The binder covers a largely hydrophobic surface on a pentatricopeptide repeat protein from rosids, formed by two helices and the loop that joins them. The binder itself is a helical miniprotein of 78 residues.

Target sequence: MYGSCGLVHSAESVFNAVPAKGSLTWTAIIEAYGYNSLWQDAIKLFDEMISRKFTPNDFTFKVVLSICDQAGLTDDACRIFELMSKRYKVKISGEHYAIIIGLLNRSGRTTAAQRFIDMNNLSS

Starting binder sequence: QKKKAEEKYLDLLIAVAIVFPLKSPAKGESKKEAKERIKERKEALKQFKKDFPKNKKIQKVIDLILKLFDEFEKILNQ

Modelled complex:
């Protein structure tokens, strides 16, 4: 782990040098930042990816939601889930729902968590 | 088009190269096995670089990836 700070810098140098960045390269650098606990910077990179009109894929959303989950970034997770479901119409999995519900509950927003469960028919 | 397919292949190659050190050693893999895999990837990258003799931007990216792998090898040697 402790050698990872140098690796992030080198990965960033590779990323910056790519002449025609694609969605996979963007996702890779976001994942590298998340692996090194640079969570808020990883979310900023995701937002930049979108602002530059690159399309996140299903794996991209798994990466950023996992980062939000680890970092306790509840508002970012909810925003990203809405982007995933409404703007990009990505197929939503149980893992995605579990992350949102868990973050809402851990942040003390249990009424919102129940409303989210009800809206998405996740009750058994 | 042919250029769009090449760009997509390069996107994948670069993405894999960026995350490779983060996911090594793989599950059940020794440091020795990871070092051998790094050697194989470095040789493949050097050969791939020769496939783009006129594209200095791609060559620069490959050189930076090789440098990244060199730094990762230093970590594995601890």
């Amino acid at each position: 782990m402790y050698g990872s700070c140098g690796l992030v810098h080198s990965a960033e140098s590779v990323f910056n040098a790519v002449p025609a960045k694609g969605s996979l390269t963007w996702t890779a650098i976001i994942e590298a930042y998340g692996y090194n606990s640079l969570w808020q910077d990883a979310i900023k990179l995701f937002d930049e990816m979108i602002s530059r009109k690159f399309t996140p894929n299903d794996f991209t959303f798994k990466v950023v939601l996992s980062i939000c989950d680890q970092a306790g970034l509840t508002d970012d997770a909810c925003r990203i889930f809405e982007l995933m479901s409404k703007r990009y119409k990505v197929k939503i999995s149980g893992e995605h729902y579990a992350i949102i519900i868990g973050l809402l509950n851990r942040s003390g927003r249990t009424t919102a968590a129940q409303r989210f469960i009800d809206m998405n028919n996740l009750s058994s | 088009q042919k250029k769009k397919a090449e760009e997509k292949y390069l996107d994948l190659l670069i993405a894999v190269a960026i995350v490779f050190p983060l996911k090594s050693p793989a599950k059940g893999e020794s440091k020795k096995e990871a070092k051998e895999r790094i050697k194989e990837r470095k040789e493949a990258l050097k050969q791939f670089k020769k496939d783009f003799p006129k594209n200095k931007k791609i060559q620069k990216v490959i050189d930076l990836i090789l440098k990244l792998f060199d730094e990762f090898e230093k970590i594995l040697n601890q």

All structures and outcomes here come from computed predictions, not from measurements of binding.

In the starting design, binder helix 1 runs from the target's Gly22, Leu24 and Thr25 across to its Ala32 and Tyr35. Binder helix 3 lies along the target's Leu7, Ser10, Val14 and Val18. Each variant is made from the best design so far and compared with it.

Q: What happens with Arg37Glu, in binder helix 2?

A: Predicted affinity rises sharply, and the substitution is carried forward. Neither arginine nor glutamate makes a steady contact with the target here. Elsewhere, binder Ile18 gains contact with target Ile29, and binder Leu22 leaves target Tyr35 while picking up Leu7 and Val8. The charge reversal may act indirectly, through overall electrostatics or the way the helices settle, but no direct contact explains the gain.

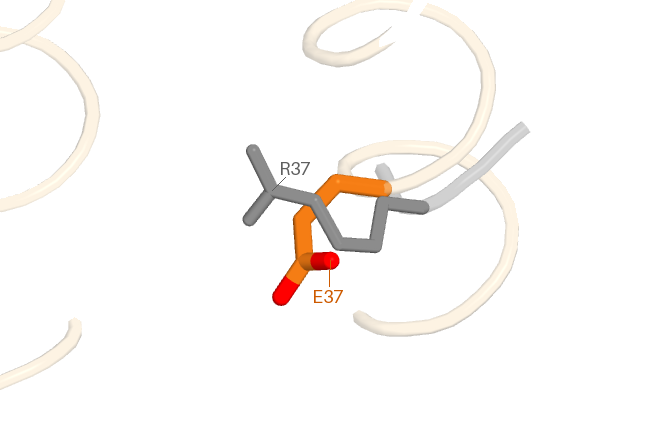
Arg37Glu, with no target residue near enough to draw; close-ups show the old side chain in gray, the new one in orange and any target residues in blue. Each close-up shows one of several predicted models, with close polar atoms joined by dashes; the discussion ignores those that don't recur across predictions.

Q: How does Asp11Glu, in binder helix 1, fare?

A: It comes out behind in the prediction, so Asp11 stays. The aspartate hydrogen-bonds to the backbone of target Gly22, Leu24 and Thr25, with further bonds to Thr25 from both its side chain and its backbone. Glutamate keeps the charge but loses the bond to Leu24 and the one from its own backbone. Its extra methylene probably makes it too long for this site at the start of a target helix.

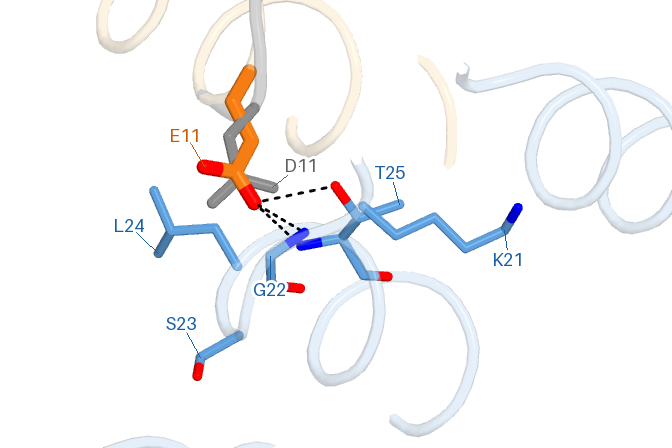
Asp11Glu beside target Gly22, Ser23, Leu24 and Thr25.

Q: What about Glu7Asp together with Asp11Asn, both in binder helix 1?

A: This variant is far less likely to bind, by the model, and is set aside. It cannot be placed reliably on the target, so its contacts are unknown. Binder Glu7 only grazes target Ala20, whereas Asp11 holds a hydrogen-bond network. Replacing that carboxylate with a neutral amide is the likelier cause, although the pair does not separate the effects.

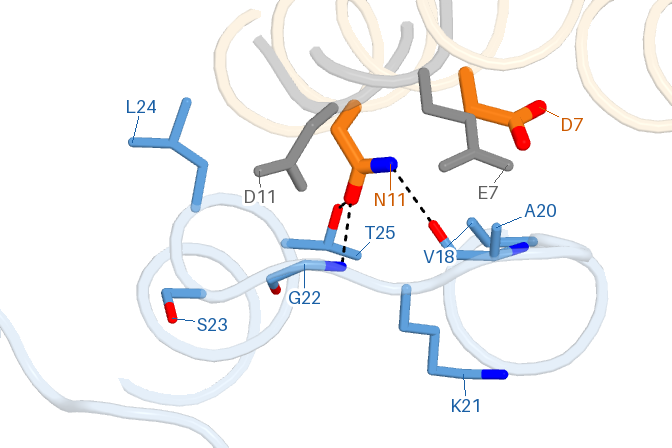
Glu7Asp and Asp11Asn with target Ala20, Gly22, Leu24 and Thr25.

Q: What follows from Val19Thr in binder helix 1 and Leu64Met in helix 3?

A: Predicted affinity falls steeply, and neither is kept. Binder Val19 rests against target Ala28 and Glu31, which threonine hardly reaches. Met64 keeps the leucine's contact with target Val14 and adds Ala17. Putting a hydroxyl in place of a packed methyl group at position 19 could be costly, but so could the more flexible methionine.

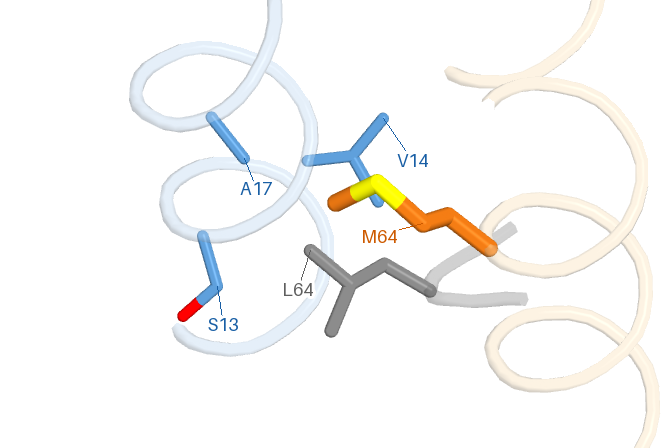
Leu64Met beside target Ser13, Val14 and Ala17.

Q: How do Ile14Val and Leu22Gln, both in binder helix 1, affect the design?

A: The pair is expected to enhance affinity, and both join Arg37Glu in the best design so far. The smaller binder Val14 still touches target Val18 and adds Thr25. Binder Gln22 keeps target Ala32, trades Leu7 and Val8 for Tyr35, and hydrogen-bonds to Asn36. Between them, binder Ile18 gains target Ala11. Helix 1 may be seated more snugly, but neither substitution can be credited alone.

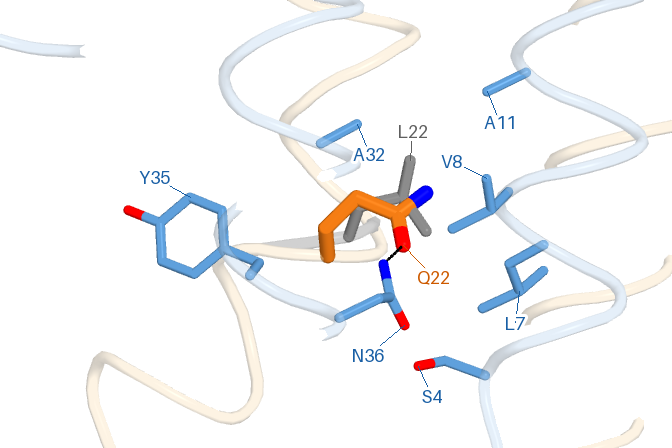
Leu22Gln among target Leu7, Val8, Ala32, Tyr35 and Asn36.

Q: What does Val61Arg do in binder helix 3?

A: It gives a much poorer predicted binder, so Val61 remains. The valine sits against target Ala17 and Val18, while the arginine variant has no dependable predicted placement. A long, charged side chain probably cannot fit this close, nonpolar contact without disturbing the helix that carries it.

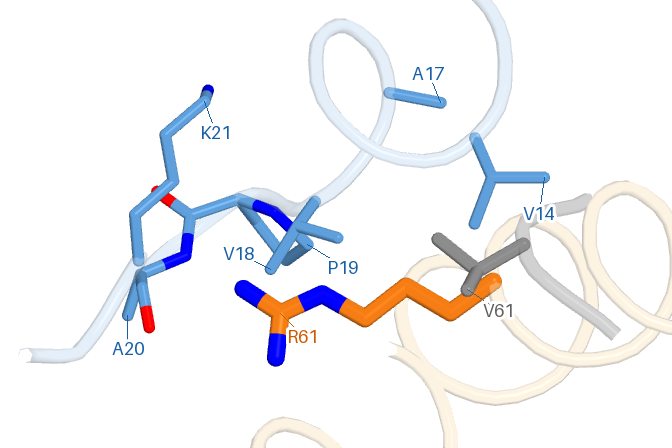
Val61Arg, with the variant laid onto the earlier design's pose, near target Ala17, Val18 and Pro19.

Q: What is the effect of Lys4Glu with Gln22His, in binder helix 1?

A: Predicted affinity is about the same, and the best design so far stands. Binder position 4 has no steady target contact with either charge. His22 keeps target Ala32 and Tyr35 and adds Leu7, but gives up the hydrogen bond to Asn36. Binder Lys23 gains a salt bridge to target Glu31, while binder Ile18 loses target Phe15. These and the other small shifts may cancel out.

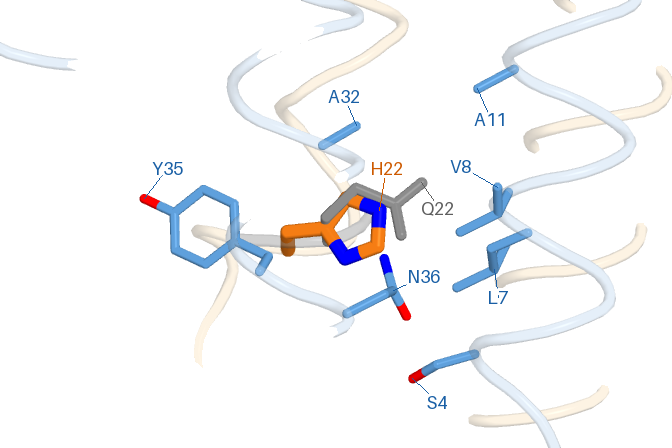
Gln22His beside target Leu7, Ala32, Tyr35 and Asn36.

Q: And Gln22His on its own?

A: It also comes out level in the prediction, and Gln22 is retained. Histidine again exchanges the bond to target Asn36 for contact with Leu7. This suggests that the hydrogen bond is replaceable, and that Lys4Glu has little effect in the preceding pair.

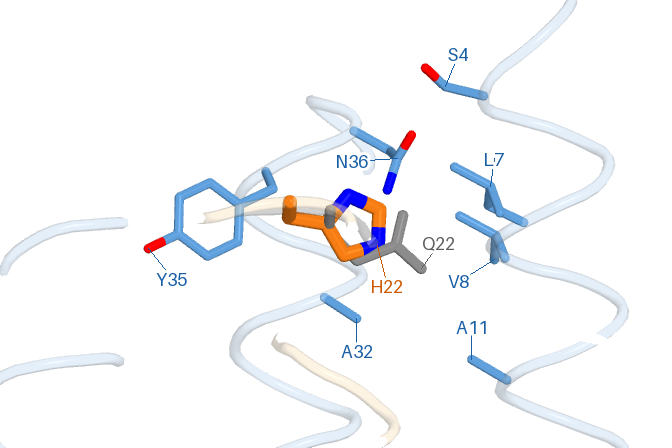
Gln22His as a single substitution, with target Leu7, Ala32, Tyr35 and Asn36.

Q: What happens with Lys23Tyr in binder helix 1 and Glu71His in helix 3?

A: The variant is less likely to bind, by the model, and is dropped. Tyr23 touches target Tyr35 as the lysine does. His71 preserves the hydrogen bond to target Ser10 and adds contact with Gly6 and Leu7. Meanwhile, target Val14 loses binder Ile18 and gains binder Leu68. The contacts offer no clear cause for the decline, and they show that touching more of the target need not help.

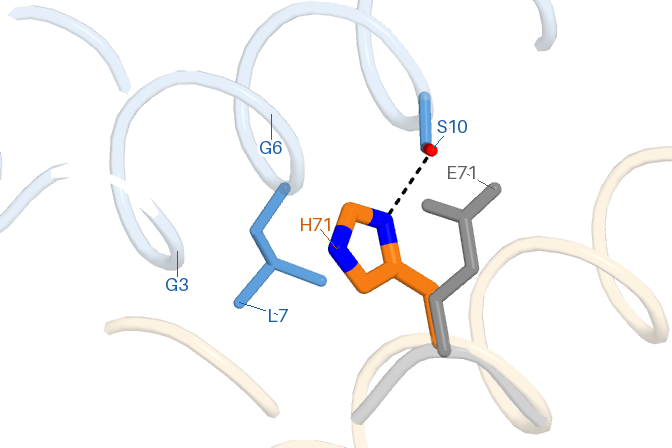
Glu71His beside target Gly3, Gly6, Leu7 and Ser10.

Q: How about Gln22Asn in binder helix 1, with Glu29Lys in the following loop?

A: Predicted affinity falls, and neither is adopted. The shorter Asn22 still touches target Ala32 and hydrogen-bonds to Asn36, but no longer lies against Tyr35. Binder position 29 has no lasting target contact in either form. Reduced packing at position 22 may be responsible, though a longer-range effect of the charge reversal is also possible.

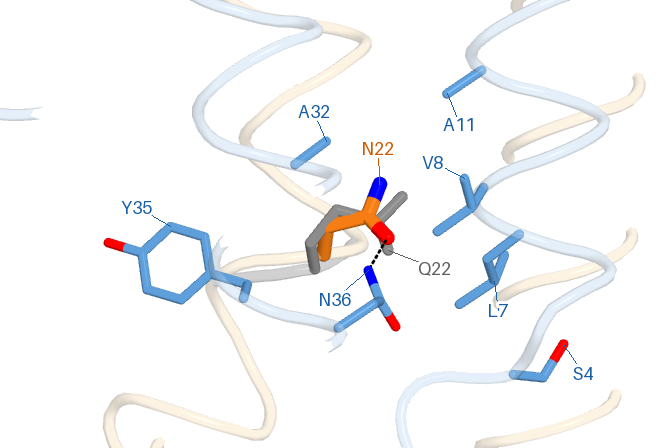
Gln22Asn near target Ala32, Tyr35 and Asn36.

Q: What comes of Lys74Asp, in binder helix 3?

A: The prediction is essentially unchanged, so Lys74 stays. Neither side chain steadily engages the target. Unlike Arg37Glu, this switch from positive to negative brings no gain, which argues against simply making the binder more acidic.

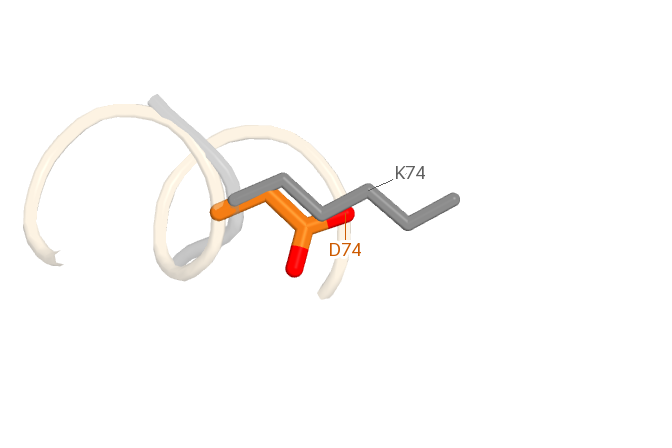
Lys74Asp, with no target residue close enough to be drawn.

Q: How does the design respond to Val19Asn and Lys23Tyr, in binder helix 1?

A: The pair is expected to reduce affinity and is not kept. Asn19 stays against target Ala28 and replaces the valine's packing on Glu31 with a hydrogen bond. Tyr23 lacks the lysine's contact with target Tyr35, and binder Ile18 loses target Val14. A polar residue at position 19 again accompanies a decline, but so does Lys23Tyr, so either could be at fault.

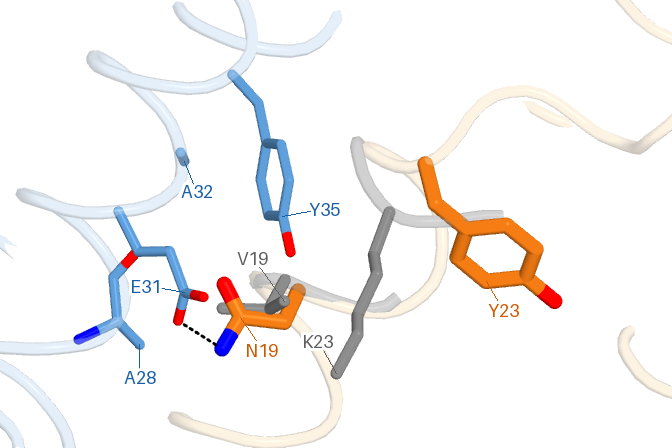
Val19Asn and Lys23Tyr with target Ala28, Glu31, Ala32 and Tyr35.

Q: What does Ser24Ala do in binder helix 1?

A: The variant is about as likely to bind, by the model, and Ser24 remains. Alanine generally favors a helix more than serine does, but neither residue holds a contact with the target here, and any benefit to the fold does not show in the outcome.

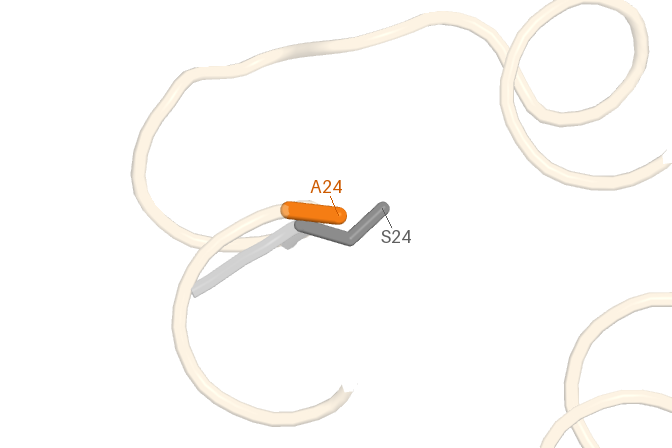
Ser24Ala, with no target residue within drawing range.

Q: What about Ala26Met in binder helix 1 and Glu29Asp in the adjoining loop?

A: They leave predicted affinity about where it is, and neither is carried forward. Ala26 touches target Tyr35, whereas methionine finds no steady partner, and neither acid at position 29 has one. The alanine's contact therefore appears dispensable.

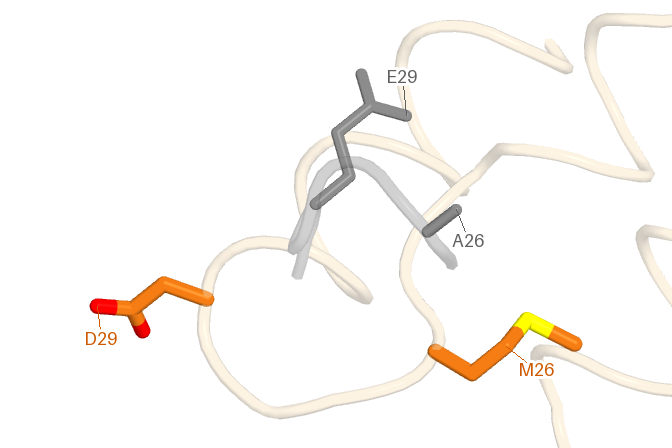
Ala26Met and Glu29Asp, with the old binder laid onto the new pose and no target residue near enough to draw.

Q: How does Val61Phe, in binder helix 3, fare?

A: It comes out far behind in the prediction, and Val61 is kept. Phenylalanine touches target Val18 and Pro19, where valine touches Ala17 and Val18. Farther along the helix, binder Leu64 and Ile65 lose target Val14, and binder Leu68 loses target Leu7. The ring seems to pry helix 3 away. Taken with Val61Arg, this points to a size limit that applies even to a hydrophobic side chain.

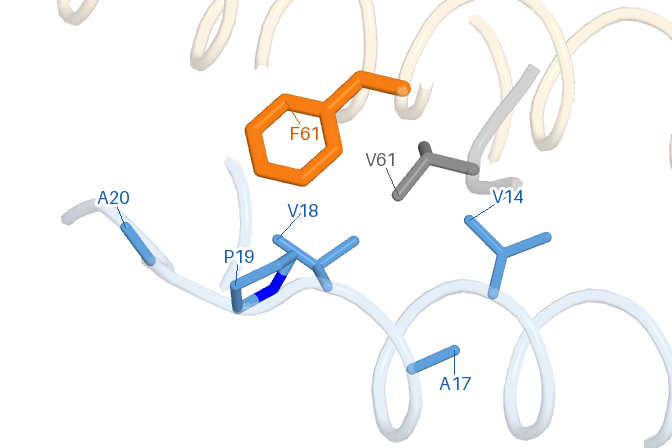
Val61Phe beside target Val14, Ala17, Val18 and Pro19.

Q: What follows from Asp11Tyr with Lys23Phe, in binder helix 1?

A: Predicted affinity drops sharply, and both are discarded. The model finds no trustworthy arrangement for the complex. A bulky tyrosine is unlikely to reproduce the aspartate's hydrogen bonds to target Gly22, Leu24 and Thr25, which fits the other results at position 11. Replacing binder Lys23, which rests on target Tyr35, may also contribute.

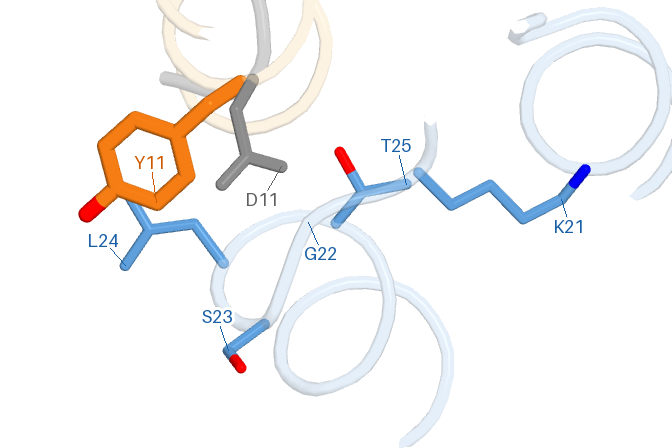
Asp11Tyr, with the variant laid onto the earlier design's pose, near target Gly22, Leu24 and Thr25.

Q: What is the effect of Val19Ile and Gln22Leu, in binder helix 1?

A: The result is a comparable predicted binder, and the best design so far is unchanged. Ile19 keeps the valine's contacts with target Ala28 and Glu31. Leu22 holds target Ala32 and reaches Leu7 at the expense of Tyr35 and Asn36. Position 19 seems to accept a slightly larger nonpolar group. The return to leucine also cautions against crediting the earlier gain to Gln22 alone.

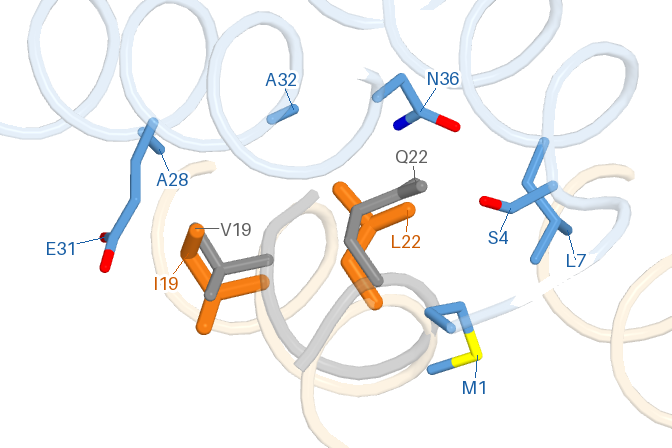
Val19Ile and Gln22Leu among target Leu7, Ala28, Glu31, Ala32 and Asn36.

Q: What happens with Phe72Tyr, in binder helix 3?

A: Predicted affinity holds steady, and Phe72 stays. Both rings lie against target Leu7, and the added hydroxyl makes no hydrogen bond to the target. The shared aromatic ring probably does the same job in both.

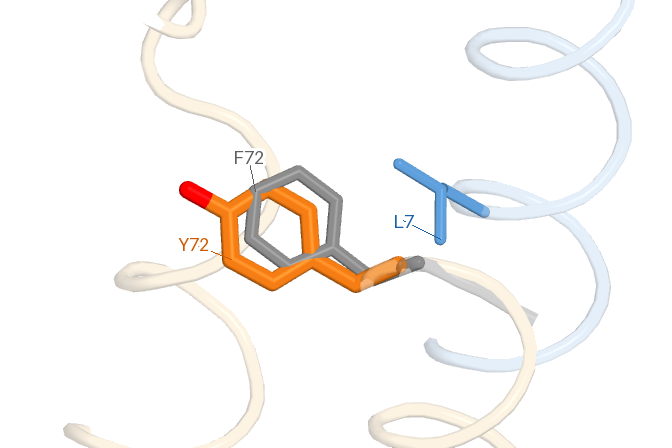
Phe72Tyr beside target Leu7.

The best design overall carries Arg37Glu, Ile14Val and Leu22Gln, and it is a far better predicted binder than the starting design, with a confidently modelled interface.

Final binder sequence: QKKKAEEKYLDLLVAVAIVFPQKSPAKGESKKEAKEEIKERKEALKQFKKDFPKNKKIQKVIDLILKLFDEFEKILNQ

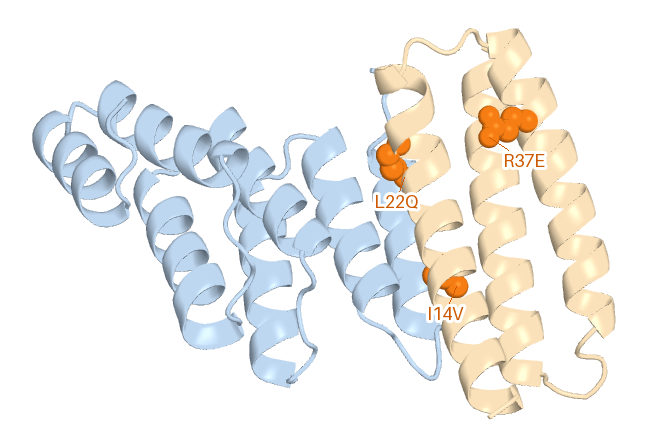
The whole final complex, with the target in pale blue, the binder in pale orange and the side chains that differ from the start as orange spheres.

Q: What does this target want from a binder?

A: The predictions favor a precise polar anchor beside a closely fitted hydrophobic surface. The anchor is binder Asp11, whose short carboxylate meets the backbone of target Gly22, Leu24 and Thr25. Even glutamate lowers predicted affinity, and the paired variants with asparagine or tyrosine fall much further.

On binder helix 1, Ile18 lies at the center of the hydrophobic surface, against target Ala11, Val14, Phe15, Ala28 and Ile29, though no variant tests it. Beside it, the favored design has valine at position 14, and position 19 appears to suit valine or isoleucine better than a polar residue. On binder helix 3, the predictions favor a compact valine at position 61 and strongly disfavor the bulk of arginine or phenylalanine. That seems to let binder Leu64, Ile65 and Leu68 stay against the target helix bearing Leu7 and Val14.

The edges are more forgiving. Binder position 22 accepts glutamine or histidine, or leucine alongside Ile19, while the shorter asparagine is doubtful. Position 72 takes phenylalanine or tyrosine. Aromatic residues at binder position 23 appear only in poorer predicted binders, though always with another substitution. Away from the interface, most changes make little difference, but the predictions strongly favor glutamate over arginine at binder position 37.